Mutating a minibinder against a DUF1795 protein

A proline on a loop of the target, a DUF1795 domain-containing protein from Flavobacteriales, meets helices 1 and 3 of a 90-residue minibinder. The binder's fourth helix and tail lie across the target's strands. All structures and binding effects here are computed, and none has been checked by experiment.

Target sequence: MKKNLILIIGFCCFTMMSFTMNDIIDFLSTGTELNFNNEKYELAWSSHPNATYFKQEYLRKSDKLEKYEKMLMVEAIKTTLNPENVSQMKINELTNIKKVNPIVSFKQVQVSNQNDKIISFTISGGNILEWNVYRYQQQQAGKENMIILYAYSYRNYASTKEDVTKFMDYVKNNENKMIETITKTNIPKVKINQS

Starting binder: SESKKERLLRMLRRVKINLLENSDDSDDKDDWDIALFAVQRVEKIVENSDEDQIDQIEEEVIIFIVLVQGFIGNDDTDLVRDRRDRDDFF

In silico complex, binder last:
């Protein structure tokens, strides 16, 4: 009896996962495709964990949700905060993580003549090394104030000293160029779609 | 404020504790013992280094700690793997 129940439950869980994998909602109306740094990124995952917070991930065709080299992230939060407030909260988080995370390094950039804030930072978790370039932008849609996060992520799934060195060198060689690229990117106007 | 040397030692000691807590597993014992021995040696090198020497070796020690943490795989601060599970922006 217990063996049959386990098989039935396992089968049901598997089939339910299969039905949900192809249905990705564009909550932000930013489109199913983004072009960034001469590469095409396709909407690959989205989530709306509460009424005010929306999350989307975009991947190149060669990348996968469970293992990717590059990813674009677009998030929106309905809030009265501004980009300075939100970026400082992220800096505080990184400062605390740096206490236990050996690779954490961060650099904040003020974009001239704009309120947008950019943070370039590295972080690790398990064998994953990640470099992020975050851009925080305030957008207004009618009476709704939002902060938009538009972010580039680069990953290395490191197992050797050579892997870690390659990651650190990549960041050193590309950080300034990526900050410039994300500064010049036209972030899409967000329109919340909860259909 | 914490110096570079103090930060490296704290991280090495944290990794050492994690290795000691897992070293009794039967299938991987030799690999865990090698990692533990390596951490103890690097800890001694850092302990015996002055600030100028720390500046010279810091990157190599950081790389070493990253590799050992990846070997352990069980990291209390694994925010990278949990990003999709976050329910808050702040």

Each mutant is made from, and compared with, the reference, meaning the best design so far. Mutations are always in the binder.

In helix 3, Glu60 forms a salt bridge with target Lys161, and Val66 rests against target Pro102, Ile103 and Val164. What does Glu60Tyr + Val66Arg do?

Result: Computed binding goes down sharply, and no reliable pose emerges. A long, charged arginine probably suits this nonpolar patch poorly, and removing the salt bridge may add to the cost.

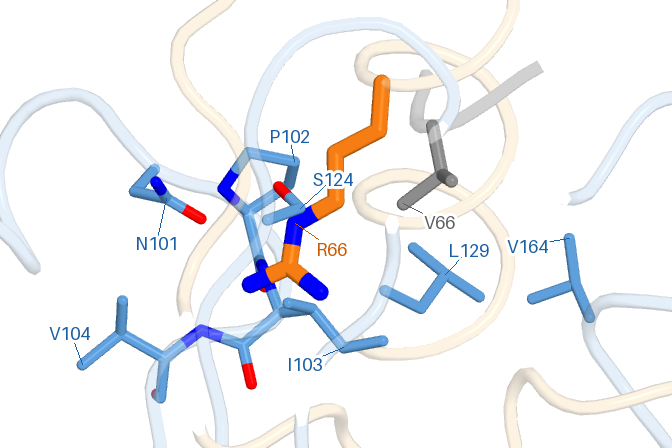
Val66Arg laid onto the reference pose near target Pro102, Ile103 and Val164, with the old side chain gray, the new orange and the target blue. These views use one predicted model apiece and draw its polar contacts as dashes; a bond that most other predictions lack is treated as absent in the text.

At the same positions, how does Glu60Tyr + Val66Ile fare?

Result: Predicted affinity falls. Ile66 keeps valine's partners, but Tyr60 only grazes target Lys161, and binder Glu59 loses its salt bridge to target Lys172. Lost charge pairing is a plausible cause.

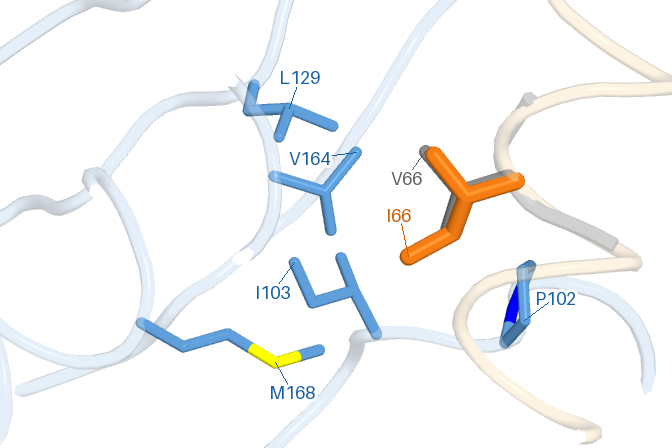
Val66Ile beside target Pro102, Ile103 and Val164.

In the tail, Arg86 makes a backbone hydrogen bond to target Lys55, while Phe89 sits among target Tyr53, Ile77, Val86, Tyr136 and Leu149. What follows from Arg86Glu + Phe89Tyr?

Result: The predicted loss is large, and the binder cannot be placed with confidence. Glutamate may be repelled by nearby target Glu93, or tyrosine's hydroxyl may be costly to bury.

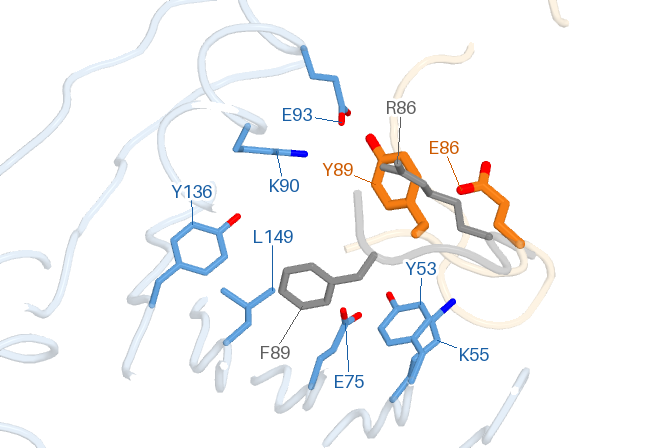
Arg86Glu + Phe89Tyr laid onto the reference pose near target Tyr53, Lys55 and Glu93.

Met11 in helix 1 touches target Val100 and Pro102; Arg81 in helix 4 skims target Gly125, Gly126 and Ile128. What about Met11Ile + Arg81Val?

Result: Computed binding goes up, and this mutant becomes the reference. Ile11 adds contact with target Lys99. Val81 settles against target Ile123, Ser124 and Ile128, taking over binder Val80's backbone hydrogen bond to target Arg155. Closer nonpolar packing at either site could explain the gain.

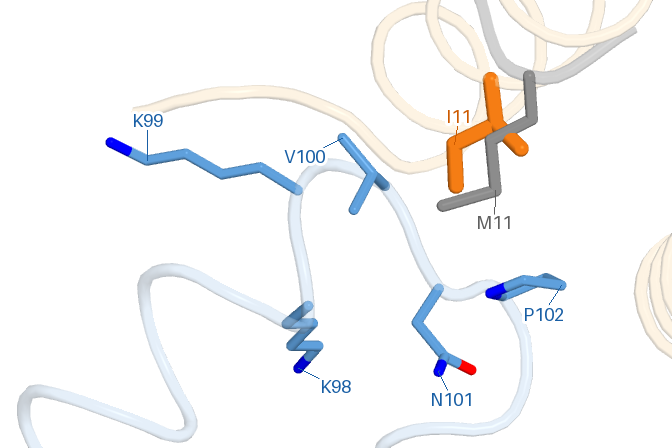
Met11Ile beside target Lys99, Val100 and Pro102.

In helix 1, Arg10 hydrogen-bonds to the backbone of target Lys99, and Arg14 leans on target Val100. How does Arg10Thr + Arg14His compare?

Result: Predicted affinity is about level, so the reference stays. Both contacts fade, while binder Asp82 gains a salt bridge to target Arg155, perhaps compensating.

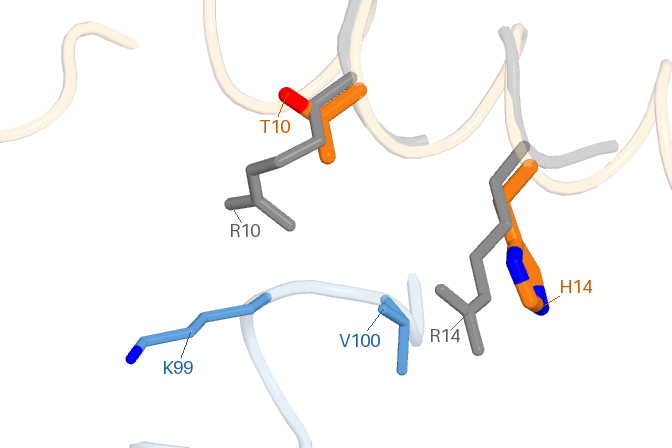
Arg10Thr + Arg14His near target Lys99 and Val100.

Arg83 in helix 4 touches target Met73 and pairs with target Glu75, while Phe89 occupies its pocket by target Tyr136 and Leu149. What is the effect of Arg83Lys + Phe89Trp?

Result: The pair is computed to be unfavorable. Lys83 pairs with target Glu130 instead. Trp89 shifts toward target Leu81 and Met89, leaving target Tyr136 and Leu149 to binder Phe90. Either the changed pairing or the bulkier ring may be responsible.

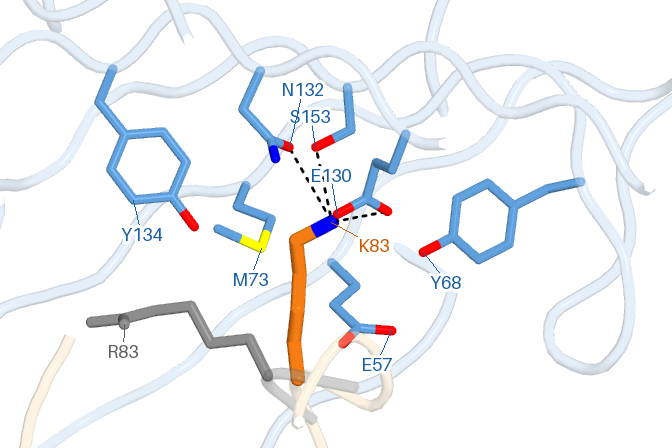
Arg83Lys among target Met73, Glu130, Asn132 and Ser153.

Ile63 in helix 3 lies against target Lys161, Val164 and Met168; Asp78 in helix 4 has no stable partner. What happens with Ile63Leu + Asp78Met?

Result: This is expected to be a much weaker binder. Leu63 leaves target Met168 for target Ala158, Ser159 and Thr160, and binder Leu67 loses target Val164. Met78 hardly reaches the target. Leucine's different branching may displace helix 3, though its effect is not isolated.

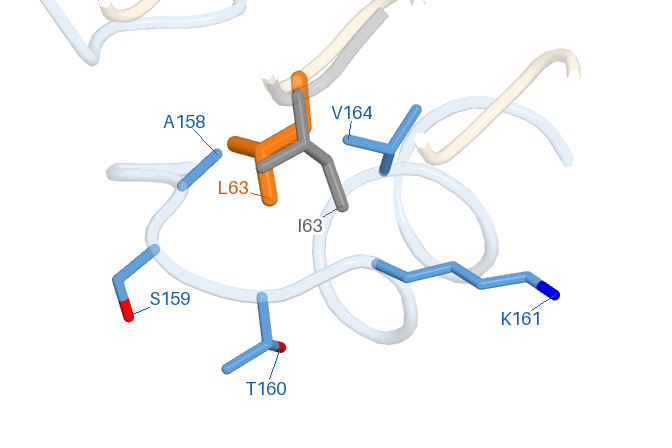
Ile63Leu near target Thr160, Lys161 and Val164, with the reference laid onto the new pose.

Leu67 in helix 3 covers target Thr160, Lys161 and Val164, and Asp78 remains unengaged. Where does Leu67Gln + Asp78Tyr lead?

Result: Computed binding goes down. Gln67 retains only target Lys161, and Tyr78 finds no lasting contact. A polar amide probably covers this patch less well than leucine.

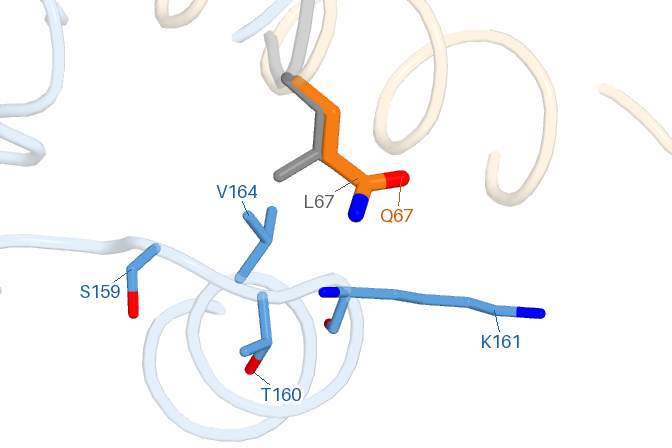
Leu67Gln beside target Thr160, Lys161 and Val164.

Arg14 rests on target Val100, and Val81 on target Ile123, Ser124 and Ile128. What does Arg14Phe + Val81Asn do?

Result: Computed binding hardly moves, and the reference is kept. Phe14 holds the same contact. Asn81 largely disengages, but binder Val80 picks up target Ser124, Ile128 and the backbone bond to target Arg155, suggesting that these neighbors can substitute for each other.

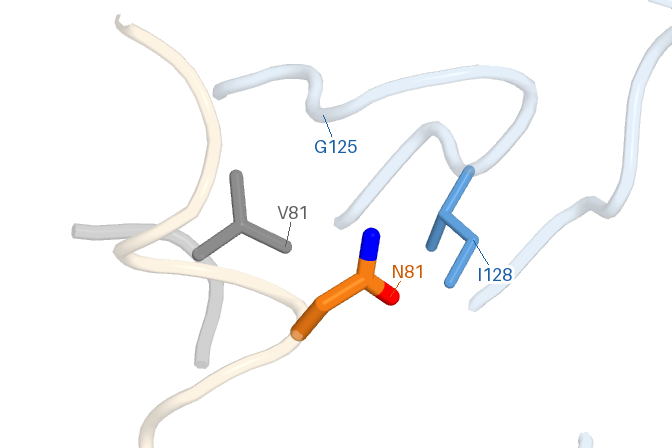
Val81Asn near target Gly125 and Ile128, with the reference laid onto the new pose.

Ile65 in helix 3 touches target Pro102, close to where Arg14 meets target Val100. How does Arg14His + Ile65Leu fare?

Result: Predicted affinity rises, and both mutations carry forward. The partners are unchanged, so the contacts do not explain the gain. Leucine may fit the proline ring better, but neither mutation is tried alone.

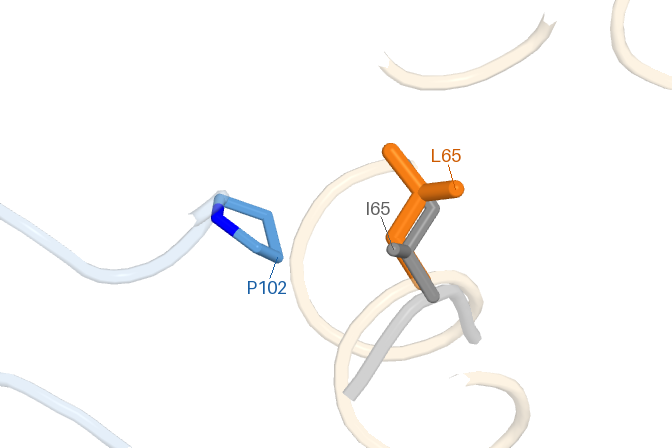
Ile65Leu beside target Pro102.

Gln69 in helix 3 touches target Pro102 and hydrogen-bonds to the backbone of target Val100; Val80 in helix 4 contacts target Ile97 and Ile123. What about Gln69Leu + Val80Ala?

Result: No clear change is predicted, and the reference stands. Leu69 keeps target Pro102, and Ala80 keeps target Ile123. The lost hydrogen bond and packing may contribute little.

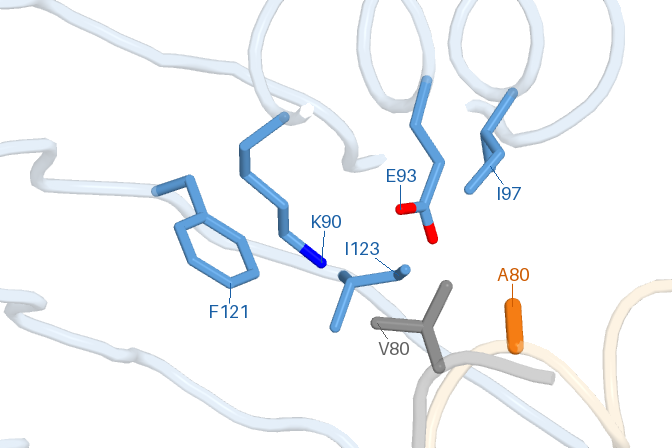
Val80Ala near target Ile97 and Ile123.

Arg86 now forms a salt bridge with target Glu93 besides its backbone bond to target Lys55, and Phe89 still fills its pocket. What comes of Arg86Glu + Phe89Val?

Result: There is a predicted loss. Glu86 gives up both bonds and lies against target Pro49, while Val89 merely brushes target Tyr53. Charge reversal, perhaps with reduced packing, may dislodge the tail.

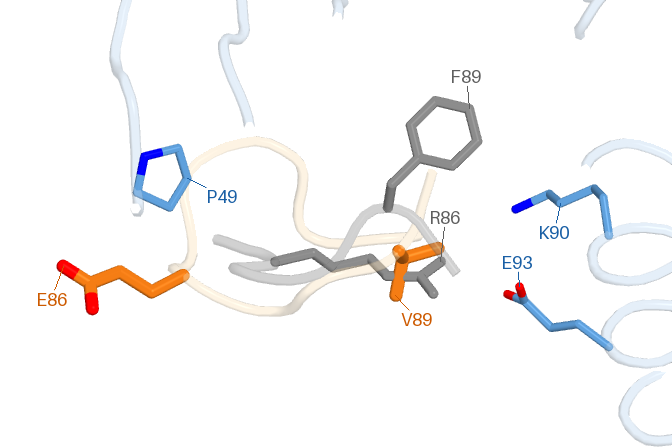
Arg86Glu + Phe89Val with target Pro49, Lys90 and Glu93, the reference laid onto the new pose.

Asp52 in helix 3 makes no persistent contact, whereas Phe89 reaches from target Tyr53 to Leu149. How does Asp52Glu + Phe89Pro compare?

Result: Predicted affinity is roughly unchanged, and neither mutation is kept. Glu52 stays unengaged, Pro89 retains target Tyr53 and Ile77, and binder Arg83 picks up target Leu149. An aromatic ring at 89 therefore seems dispensable.

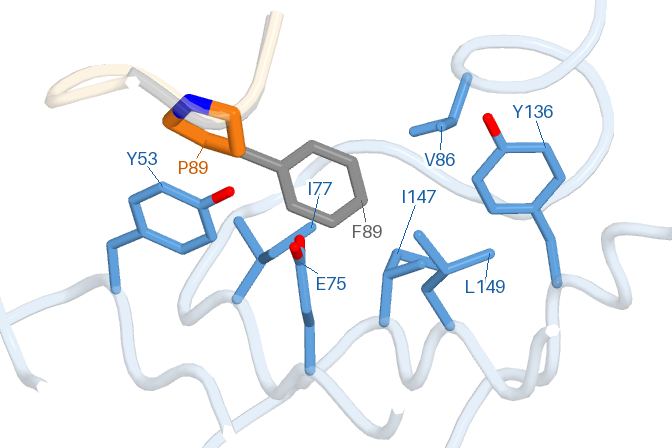
Phe89Pro among target Tyr53, Ile77, Tyr136 and Leu149.

Asp76, in the loop before helix 4, lacks a regular partner. Arg86 pairs with target Glu93 but also sits near the positive target Lys90. What does Asp76Ala + Arg86Asn do?

Result: The pair is computed to be favorable and joins the reference. Ala76 meets target Ile123, and binder Asn74 hydrogen-bonds to target Ser124. Asn86 keeps the backbone bond to target Lys55. Added packing, reduced repulsion or both may outweigh the lost salt bridge.

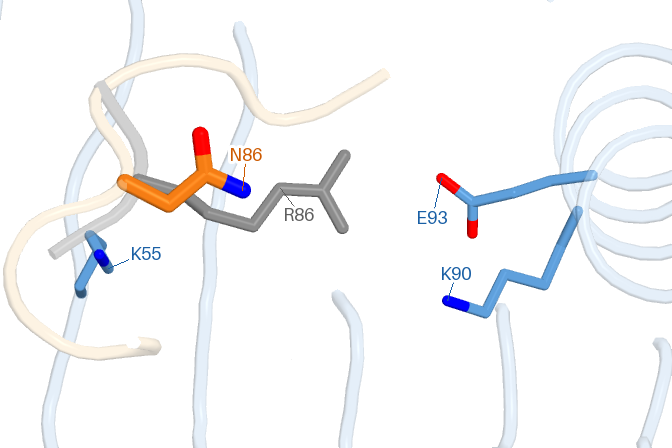
Arg86Asn near target Lys55, Lys90 and Glu93.

Leu79 in helix 4 lightly touches target Glu93, Ile97 and Ile123, and Asn86 bonds to target Lys55. What happens with Leu79Tyr + Asn86Leu?

Result: Predicted affinity falls steeply, with no dependable pose to show why. Tyrosine may crowd helix 4, or leucine may suit the charged surroundings of position 86 poorly.

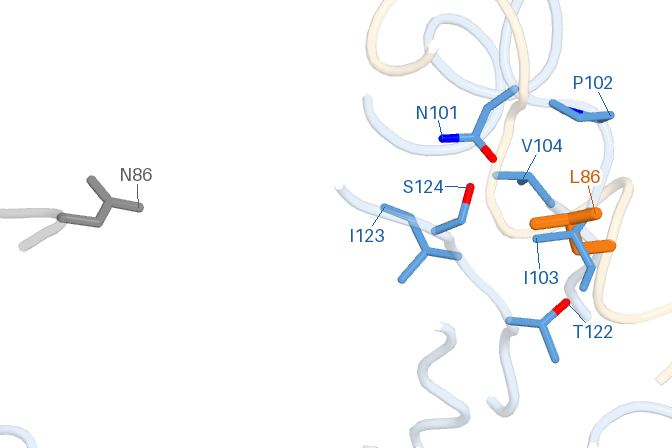
Asn86Leu laid onto the reference pose, with target Pro102, Ile103 and Ile123 drawn.

The best design overall carries Met11Ile + Arg14His + Ile65Leu + Asp76Ala + Arg81Val + Arg86Asn and is expected to be a much stronger binder than the start.

Final binder: SESKKERLLRILRHVKINLLENSDDSDDKDDWDIALFAVQRVEKIVENSDEDQIDQIEEEVIIFLVLVQGFIGNDATDLVVDRRDNDDFF

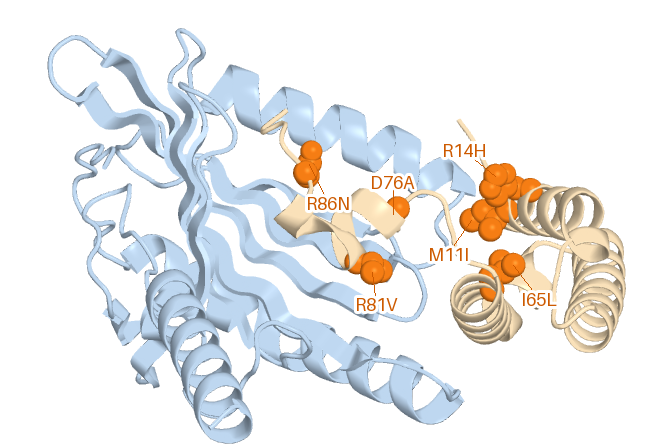
The final complex, with the target pale blue, the binder pale orange and the mutated side chains as orange spheres.

Because the mutations come in pairs, preferences at single positions are inferences. Around target Pro102, the predictions favor aliphatic side chains: binder Ile11, Ile62, Leu65 and Val66. Along target Lys161 and Val164, they favor binder Ile63 and Leu67, with Glu60 supplying a complementary charge. Near target Ile123 and Ile128, they favor small nonpolar residues at binder positions 76, 80 and 81, although 80 and 81 each tolerate some change.

Across the target's strands, the favored binder keeps Arg83 and Arg84 near acidic partners, a neutral, polar Asn86 bonded through its backbone to target Lys55, and phenylalanine or proline at 89 against target Tyr53 and Ile77. Binder positions 10, 14, 52 and 69 appear more permissive. The substitutions to be wary of accompany predicted losses: charge at 66, a polar residue at 67, altered branching at 63, tyrosine at 60 or 79, lysine at 83, glutamate or leucine at 86, and larger rings or valine at 89.